Q: The site on this target stands out for one residue, an arginine on a strand with a glutamate beside it and loops rich in proline and glycine around it. The target is a methyltransferase domain-containing protein from bacteria, and the binder is an antibody Fv, numbered sequentially along each chain.

Target sequence: MATLEFGEEGARQVERTYATPDVVAQRAQVLALLAPQAGERVLDIGSGPGYLAESIADAVGPTGAVHGLDPSEAMNALAKARCTSRPWVHIQ

Starting heavy-chain and light-chain: VH: EVQLLESGGGLVQPGGSLRLSCAASGFTFSEHRMSWVRQAPGKGLEWVSTINEDGNYTYDAESVKGRFTISRDNSKNTLYLQMNSLRAEDTAVYYCAKDEEVLISFRARSVFDPWGQGTLVTVSS VL: QSALTQPRSVSGSPGQSVTISCTGTRSDVGNLNYVSWYQQHPGKAPKVIIYDVSKRPSGVPDRFSGSKSGNTASLTISGLQAEDEADYYCSAIIKYGHLFGGGTKVTVL

A model of the two together, with the target as the first chain:
């Protein structure tokens, strides 16, 4: 599958989409099914602007870790900013 | 083969300071979290402190917070524990332990494997 | 006071089975989803013998087994041998730290 490159404006558009009620509800369902536990180290493939990575990071705590992978540098910049207070999150 | 070798233990008076070292070999040191775990004579194991891979995040047991500082030098494959304001209850064998990552169902978590041989710290007047 | 409660000692004759319990007594340990067990012979460093409740590292005999039910994890040593005489500690990970049980001395009669 080809990876789409996002400019700054495109990345902000995707970030806004991730904050819509339907996407928030879908992410909550994914989080409930994933059920991350304290101390787990979790790989988040396609982490985008970092909303799921942030939620996983809070659940696992600093004894765990989250590694977020996304090919978009613009997405990774948003994810790093979102997760900056959680040094156990690693965005690539 | 993974090896961990602690040093720097000894006798110190209450209120004093001591710095422990743990020399690591047999693995890529900078890719692993490292921990100190202690054991008072005749007592059980107590986790002390953990440092992440690049050394930019640490977390400590409440009993040592503010007095002990874990650190690492990845260029020397060495873990440290700076112990200040030592108390009699800090008397223990101090073990260095490697965080071993275990992958289970798209998740990984850590276990302490292996441990060093330990170094004795005695805090006594 | 320990967040993980273990019996102080258990004993068995060679060839028998012994079981060590580890019960979580605090809310932050949850249901002990990722309990590890460590064996320690006198004067030696601890060694992991069970991780993730029931899994054995390479080189650990299959007579060591782990399980859990609710907030209690169990280590069972079947076919007890003299070399199994040691202290055994359960361990759990919480968000901001690591916990050990108080330890159980296994005596081989």
């Amino acid at each position: 599958m080809a990876t789409l490159e996002f400019g700054e404006e495109g990345a902000r558009q995707v970030e806004r989409t991730y904050a819509t009620p339907d996407v928030v509800a879908q992410r909550a369902q994914v989080l409930a099914l994933l059920a991350p536990q304290a101390g787990e180290r979790v790989l988040d493939i396609g982490s985008g602007p970092g909303y799921l990575a942030e939620s996983i990071a809070d659940a696992v705590g600093p004894t765990g870790a989250v590694h977020g992978l996304d090919p978009s540098e613009a997405m990774n910049a948003l994810a790093k900013a979102r997760c900056t207070s959680r040094p156990w999150v690693h965005i690539q | 083969e993974v090896q961990l070798l602690e040093s720097g233990g000894g006798l110190v008076q209450p209120g004093g300071s001591l710095r422990l070292s743990c020399a690591a070999s047999g693995f890529t040191f900078s890719e692993h979290r490292m921990s100190w775990v202690r054991q008072a004579p005749g007592k059980g194991l107590e986790w002390v402190s953990t440092i992440n891979e690049d050394g930019n995040y640490t977390y400590d047991a409440e009993s040592v917070k503010g007095r002990f500082t874990i650190s690492r030098d990845n260029s020397k494959n060495t873990l440290y524990l700076q112990m200040n304001s030592l108390r009699a209850e800090d008397t223990a064998v101090y073990y260095c332990a490697k965080d071993e990552e275990v992958l289970i169902s798209f998740r990984a978590r850590s276990v302490f494997d292996p441990w060093g041989q330990g170094t004795l710290v005695t805090v006594s007047s | 006071q320990s967040a993980l409660t273990q019996p102080r000692s258990v004993s068995g004759s060679p060839g028998q089975s012994v079981t060590i319990s580890c019960t979580g007594t605090r809310s932050d340990v949850g249901n002990l989803n990722y309990v590890s067990w460590y064996q320690q012979h006198p004067g030696k460093a601890p060694k992991v013998i069970i991780y993730d409740v029931s899994k054995r590292p390479s080189g650990v005999p299959d007579r060591f087994s782990g399980s859990k039910s609710g907030n209690t994890a169990s280590l069972t040593i079947s076919g007890l041998q003299a070399e199994d005489e040691a202290d055994y500690y359960c361990s759990a990970i919480i968000k901001y730290g690591h916990l050990f049980g108080g330890g159980t001395k296994v005596t081989v009669l």

How does the starting antibody meet that arginine, and what are the judgements here based on?

A: Nothing here is measured in a laboratory: the structures are computed, and each effect is called from how a structure prediction model scores the interface. Whether any of these antibodies really binds is unknown.

The arginine is target Arg41. In the starting model, heavy-chain Glu53 and Glu101 both form salt bridges with it, while heavy-chain Arg33 sits close by with the same charge. Heavy-chain Arg107 pairs with target Glu40. Heavy-chain Tyr57 and Tyr59 lie against the loop around target Pro62 and Thr63, and light-chain CDR3 lines the same loop, with Lys95 also reaching the backbone of target Asp58. Each mutant is compared with the parent, the best design so far.

Q: Take heavy-chain Y59D + light-chain Y34R, one change in CDR-H2 and one in CDR-L1. What happens?

A: Predicted affinity falls sharply, and the parent stays. Heavy-chain Tyr59 rests against target Thr63. Light-chain Tyr34 covers target Gln37 and Glu40 and hydrogen-bonds to Glu40. The mutant has no reliably placed interface, so the new Asp59 and Arg34 can't be assigned contacts. Losing two aromatic side chains at once may be the trouble, but the pair doesn't show which loss matters more.

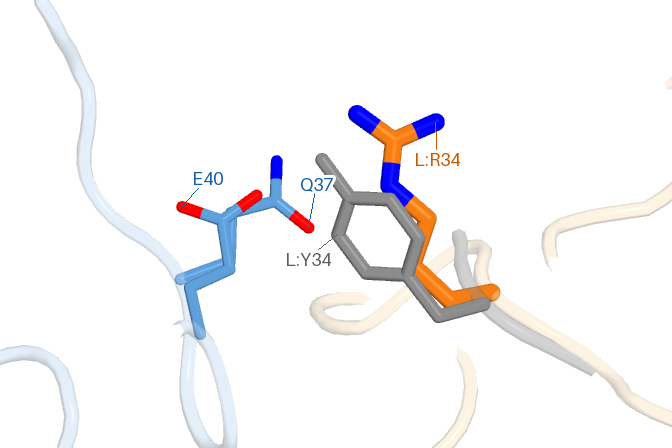
Light-chain Y34R near target Gln37 and Glu40, with the old side chain in gray, the new one in orange and the target in blue. Only one of the repeated predictions is pictured each time, with dashes for its possible hydrogen bonds; only those that persist from model to model count as bonds in the text.

Q: What about heavy-chain E101W + light-chain I94G, in the third CDR of each chain?

A: This mutant is predicted to improve binding, and it becomes the parent. Heavy-chain Glu101 gives up its salt bridge with target Arg41, and Trp101 lies against Arg41 and Gly64 instead. Light-chain residue 94 keeps its backbone hydrogen bond to target Thr63 as Gly. Nearby, heavy-chain Tyr57 gains a hydrogen bond to the backbone of Pro62, and Tyr59 now touches Pro62 as well. Heavy-chain Arg33 is no longer crowded against Arg41, though it loses two of its three backbone hydrogen bonds. A plausible reading is that the broad aromatic surface of Trp more than makes up for the lost charge, but the Gly change may contribute too.

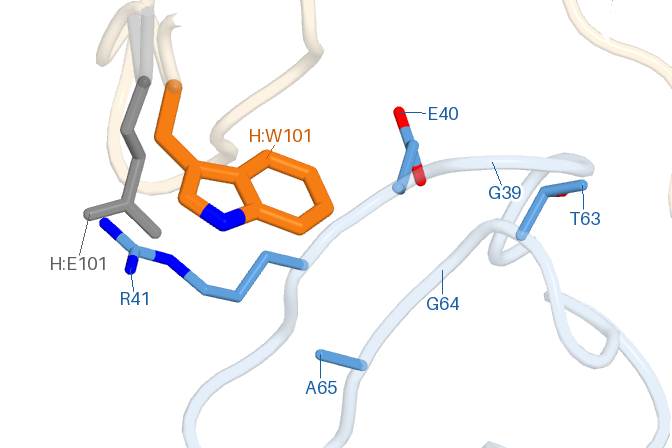
Heavy-chain E101W beside target Gly39, Glu40, Arg41, Thr63, Gly64 and Ala65.

Q: On this new parent, how does heavy-chain I104V + light-chain G97E fare? Both lie in CDR3 loops.

A: The predicted effect is positive, and this mutant is carried forward as the parent. The contacts don't explain why. Heavy-chain residue 104 has no steady contact with the target as Ile or as Val, and light-chain residue 97 only grazes target Thr63, as Gly or as Glu. The one listed difference is a loss: heavy-chain Ala108 no longer rests against target Arg41. The gain is best taken as a result without a visible cause.

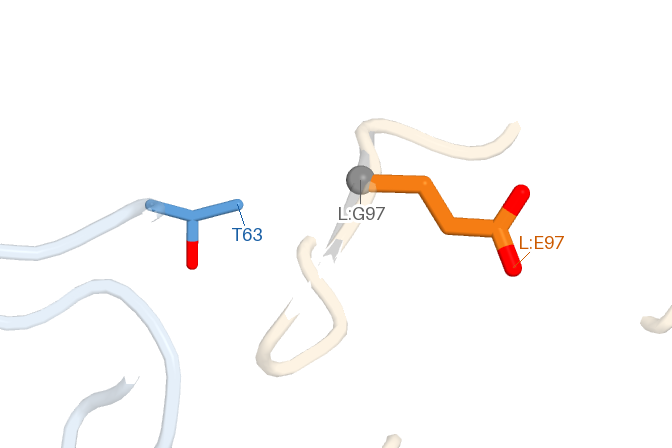
Light-chain G97E near target Thr63.

Q: Next is heavy-chain S110Q + light-chain G94P, again in the two CDR3 loops. Is it stronger or weaker?

A: It is expected to be a much weaker binder, so the parent is kept. Heavy-chain Ser110 makes only marginal contact with target Gly39, and Gln110 adds little more than a brush with Thr63. Light-chain Pro94 still makes the backbone hydrogen bond to Thr63 that Gly94 makes. Elsewhere, heavy-chain Trp101 loses Ala65 and light-chain Tyr34 loses its packing against Glu40, while heavy-chain Arg33 regains a hydrogen bond to the backbone of Pro62. These small shifts don't account for so large a fall, nor do they say which change is responsible.

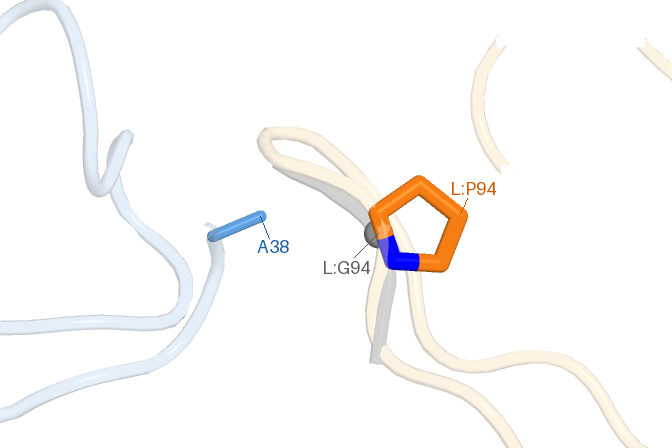
Light-chain G94P near target Ala38.

Q: Heavy-chain R33G + light-chain E97D removes a long side chain from CDR-H1 and shortens one in CDR-L3. What is its effect?

A: Predicted affinity stays about the same, and the parent is unchanged. Heavy-chain Arg33 uses its side chain to hydrogen-bond to the backbone of target Thr63, and Gly33 has no steady contact. Light-chain residue 97 still only skims Thr63. Other contacts move both ways: heavy-chain Glu53 forms a salt bridge with Arg41 and Phe106 reaches target Leu43, while Tyr57 loses Pro62 and Trp101 loses Gly64 and Ala65. Gains and losses may simply cancel.

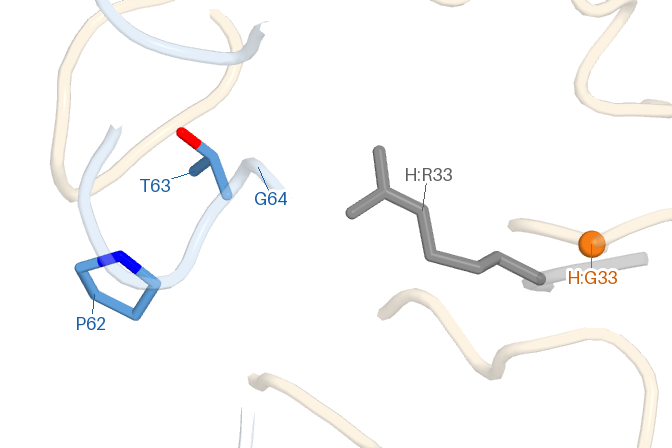
Heavy-chain R33G near target Pro62, Thr63 and Gly64.

Q: How about heavy-chain A108L + light-chain G94D, both in CDR3?

A: The predicted effect is strongly negative, and the parent stands. The antibody shifts on the target. In the parent, heavy-chain Ala108 and target Arg41 are joined backbone to backbone, and light-chain Gly94 gives a backbone hydrogen bond to Thr63. In the mutant, Leu108 and Asp94 have no steady contact, and heavy-chain Trp101 also loses Ala65. Losing both backbone links fits the fall, but the model doesn't reveal which change moves the antibody.

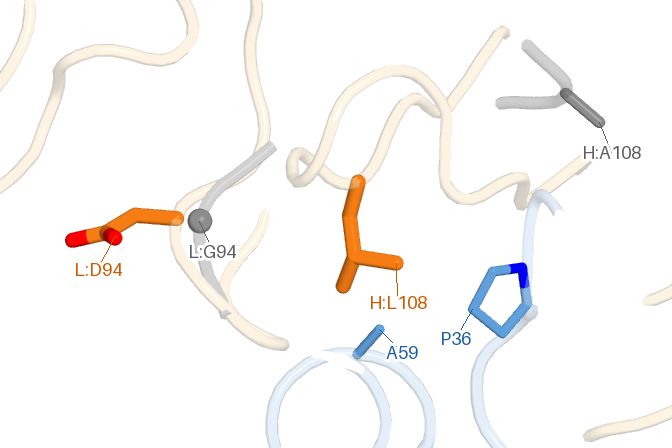
Heavy-chain A108L and light-chain G94D near target Pro36 and Ala59, with the old binder laid onto the new pose.

Q: Heavy-chain T58S + A108E returns to position 108 and adds a CDR-H2 change. Where does it land?

A: It is expected to be a stronger binder than the parent, and takes its place. Glu108 keeps the backbone pairing with target Arg41 and adds side-chain packing and a salt bridge to the same residue. Heavy-chain Trp101 now also touches target Glu40. Position 58 has no steady contact as Thr or as Ser. The likely reason is charge, a negative side chain facing a positive one, although the two changes aren't tested apart.

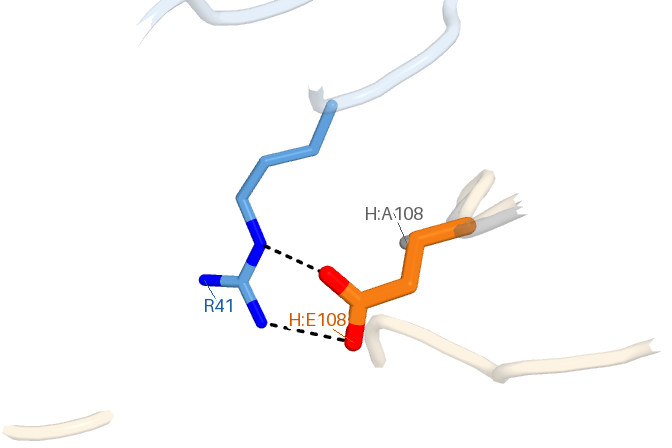
Heavy-chain A108E beside target Arg41.

Q: With Glu108 in the parent, what does heavy-chain Y57P + light-chain G94Q do, in CDR-H2 and CDR-L3?

A: It is predicted to impair binding severely, and the parent remains. Heavy-chain Tyr57 lies against target Pro62, Pro87 and Trp88, and its side chain hydrogen-bonds to the backbone of Pro62. Light-chain Gly94 supplies its usual backbone hydrogen bond to Thr63. The mutant's interface can't be placed with confidence. Pro has neither the aromatic ring nor the polar group of Tyr, which may explain part of the drop, but Gln94 could be involved as well.

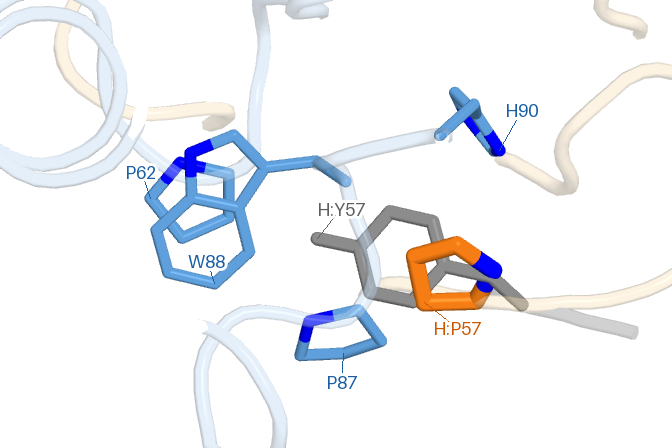
Heavy-chain Y57P near target Pro62, Pro87, Trp88 and His90, laid onto the earlier design's pose.

Q: And heavy-chain Y59Q + S110W, which pairs a CDR-H2 change with one in CDR-H3?

A: Here too predicted affinity drops by a large margin, and the parent holds. Heavy-chain Tyr59 rests against target Pro62 and Thr63, while Ser110 only skirts Gly39. The model finds no dependable arrangement for the mutant, so neither Gln59 nor Trp110 has contacts to describe. Gln lacks the aromatic surface of Tyr, and Trp is far bulkier than Ser. Either could be at fault.

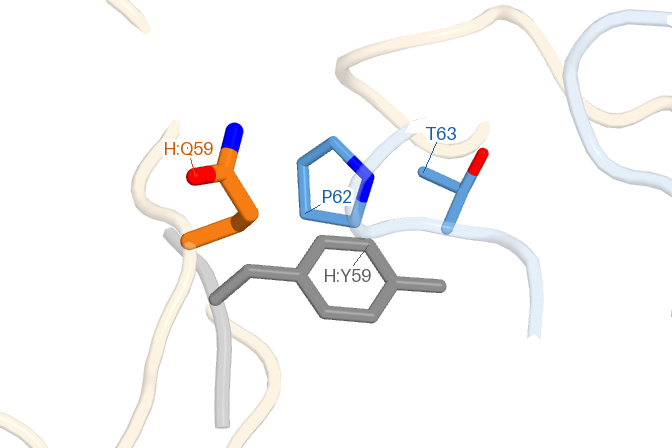
Heavy-chain Y59Q near target Pro62 and Thr63.

Q: Heavy-chain W101E + E108A puts the acid at 101 instead of 108. Is that equivalent?

A: No, it is expected to be a weaker binder, by a clear but not extreme margin, and the parent is kept. Glu101 forms a salt bridge with target Arg41, and heavy-chain Glu53 forms another. Ala108 keeps only the backbone pairing. What disappears is the reach of Trp101 over target Glu40, Gly64 and Ala65, and heavy-chain Arg33 again sits near Arg41 with like charge. Since Arg41 still has acidic partners, the lost aromatic surface is the likelier cost, though the two changes aren't separated.

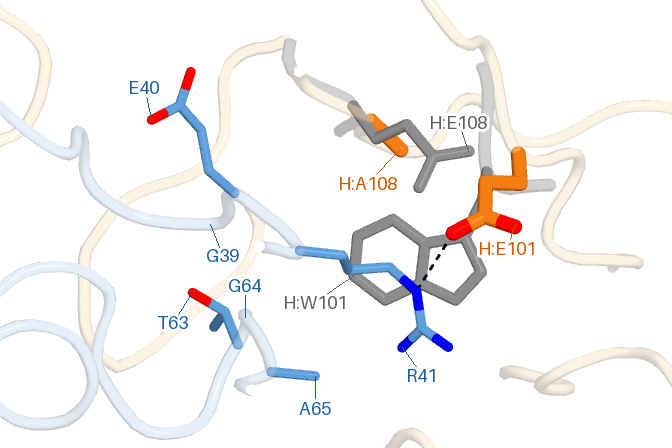
Heavy-chain W101E and E108A around target Gly39, Glu40, Arg41, Thr63, Gly64 and Ala65.

Q: What does heavy-chain R107Y + light-chain E97L do, once more in the CDR3 loops?

A: The predicted effect is strongly negative, leaving the parent in place. Heavy-chain Arg107 makes a salt bridge with target Glu40 and hydrogen-bonds through its side chain to the backbone of Leu34 and Ala35. Light-chain Glu97 has only a glancing contact with Thr63. No trustworthy interface is modelled for the mutant. Tyr carries no positive charge to pair with Glu40, a reasonable explanation, although Leu97 arrives in the same mutant.

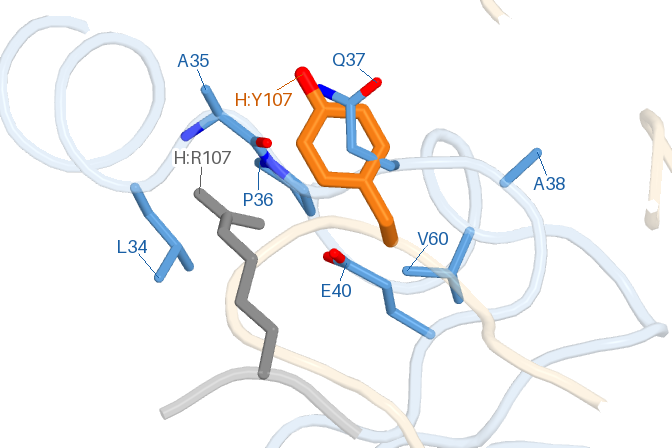
Heavy-chain R107Y near target Leu34, Ala35, Pro36, Gln37, Ala38, Glu40 and Val60, laid onto the earlier design's pose.

Q: Heavy-chain R33K + S110Y keeps the charge at position 33 and enlarges position 110. How does it compare?

A: It is predicted to be a far weaker binder, and the parent stays. The antibody shifts. Lys33 makes only faint contact with target Pro62 and Gly64, without Arg33's hydrogen bond to the Thr63 backbone, and Tyr110 merely grazes Arg41. Heavy-chain Trp101 loses Glu40 and Gly64, and Arg107 loses the Leu34 backbone. Light-chain Asn31 and Leu32 gain contacts around Gln37 and Glu40, evidently without compensating. The added bulk at 110 may contribute, but the contacts don't settle which change causes the shift.

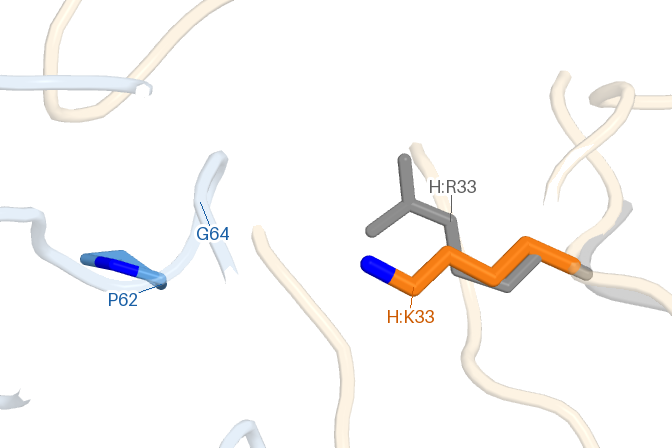
Heavy-chain R33K near target Pro62 and Gly64, with the old binder laid onto the new pose.

Q: Now heavy-chain E108D + light-chain Y34H, a shorter acid in CDR-H3 and a different ring in CDR-L1. Any effect?

A: The mutant is predicted to bind about as well as the parent, which therefore stays. Asp108 keeps the backbone pairing, the packing and the salt bridge with target Arg41. His34 keeps its hydrogen bond to Glu40 and its packing there, but loses Gln37. Heavy-chain Arg109 gains a salt bridge with Glu40, while Trp101 loses Ala65. The near-neutral result fits the fact that both replacements preserve the main chemistry: an acid at 108 and an aromatic ring at 34.

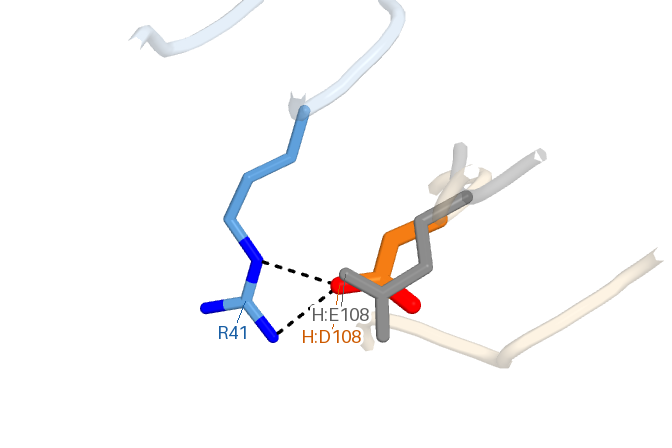
Heavy-chain E108D beside target Arg41.

Q: Heavy-chain W101Y + light-chain I93R swaps one aromatic for another and adds a charge in CDR-L3. What follows?

A: Predicted affinity falls steeply, and the parent is retained. Heavy-chain Trp101 spans target Glu40, Arg41, Gly64 and Ala65, whereas Tyr101 covers Arg41 alone. Light-chain Ile93 touches Gly39 and Thr63, and Arg93 keeps only Gly39. Heavy-chain Tyr57 also loses Pro62, and Arg107 loses the Ala35 backbone. The smaller ring at 101 probably covers too little, but Arg93 may share the blame.

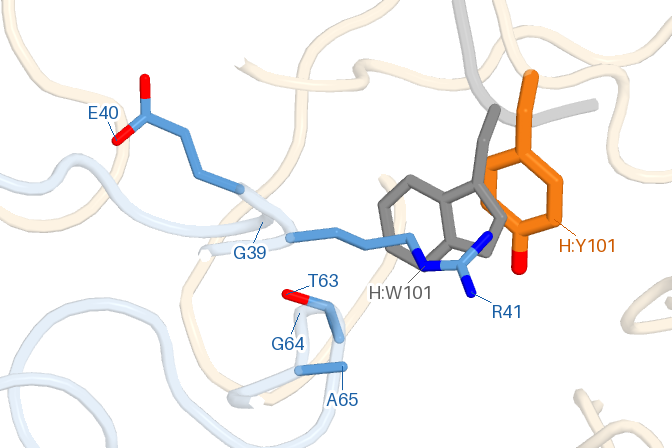
Heavy-chain W101Y near target Gly39, Glu40, Arg41, Thr63, Gly64 and Ala65.

Q: What about heavy-chain Y59Q + R109Q, which revisits position 59 with a different partner?

A: This mutant is predicted to impair binding, plainly though not drastically, and it isn't adopted. Gln59 still rests against target Pro62 but loses Thr63. Heavy-chain Arg109 has only slight contact with Gly39 and Glu40, and Gln109 has none that is steady. The smaller non-aromatic side chain at 59 is a fair explanation, with some doubt because position 109 changes too.

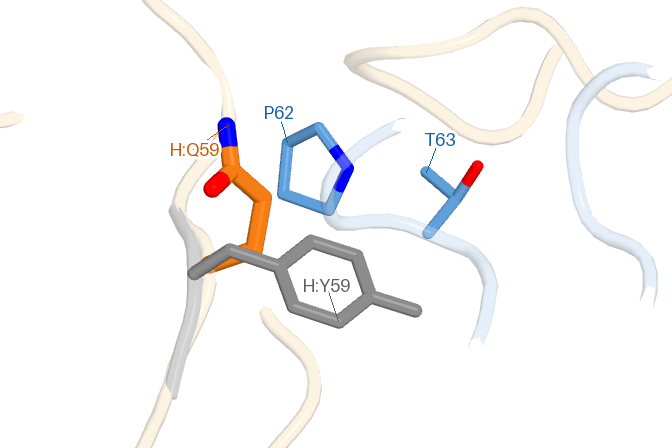
Heavy-chain Y59Q near target Pro62 and Thr63.

Q: That is the last mutant. Which design stands as the best?

A: The heavy-chain T58S + A108E mutant, which also carries heavy-chain E101W and I104V and light-chain I94G and G97E. It is predicted to be a far stronger binder than the starting antibody, with moderate confidence in its modelled interface.

Best design, heavy-chain and light-chain: VH: EVQLLESGGGLVQPGGSLRLSCAASGFTFSEHRMSWVRQAPGKGLEWVSTINEDGNYSYDAESVKGRFTISRDNSKNTLYLQMNSLRAEDTAVYYCAKDEWVLVSFRERSVFDPWGQGTLVTVSS VL: QSALTQPRSVSGSPGQSVTISCTGTRSDVGNLNYVSWYQQHPGKAPKVIIYDVSKRPSGVPDRFSGSKSGNTASLTISGLQAEDEADYYCSAIGKYEHLFGGGTKVTVL

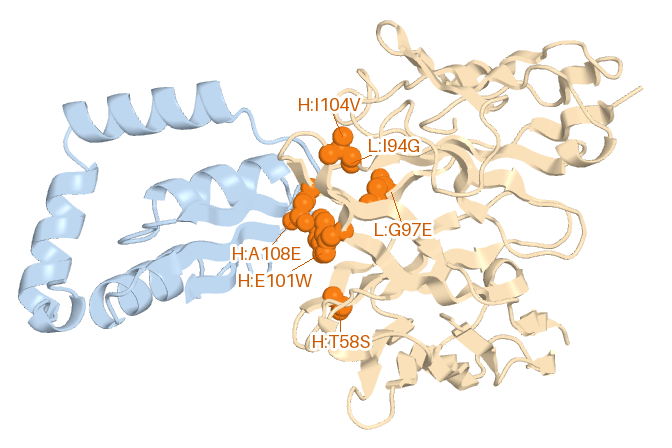
The whole complex of the best design, with the target in pale blue, the binder in pale orange and the side chains that differ from the start as orange spheres.

Q: What, then, does this target want from a binder?

A: The predictions favor treating target Arg41 as a residue to cover and to neutralize. Heavy-chain 101 favors Trp, whose broad surface spans Arg41 and its neighbors; Glu and Tyr there both come with losses. Heavy-chain 108 favors an acid, Glu or Asp, while the mutant with Leu loses the backbone pairing.

Around target Pro62 and Thr63, they favor aromatic side chains. Every mutant that replaces heavy-chain Tyr59 falls, and so does the only one that replaces Tyr57. For target Glu40, heavy-chain Arg107 looks valuable on the strength of a single mutant, and light-chain 34 seems to accept Tyr or His but not Arg.

Two positions call for restraint. Light-chain Gly94 is best left alone, since mutants with Pro, Asp or Gln all fall far, and heavy-chain Ser110 is best kept small, since those with Gln, Trp or Tyr do too. Each of these came with a second change, so the warnings are strong but not proven. Heavy-chain 33 is unsettled: Gly is roughly neutral, while Lys appears only in a mutant that falls. Light-chain Asn33, Lys95 and Tyr96 also touch the target but are never varied, so keeping them is the cautious choice.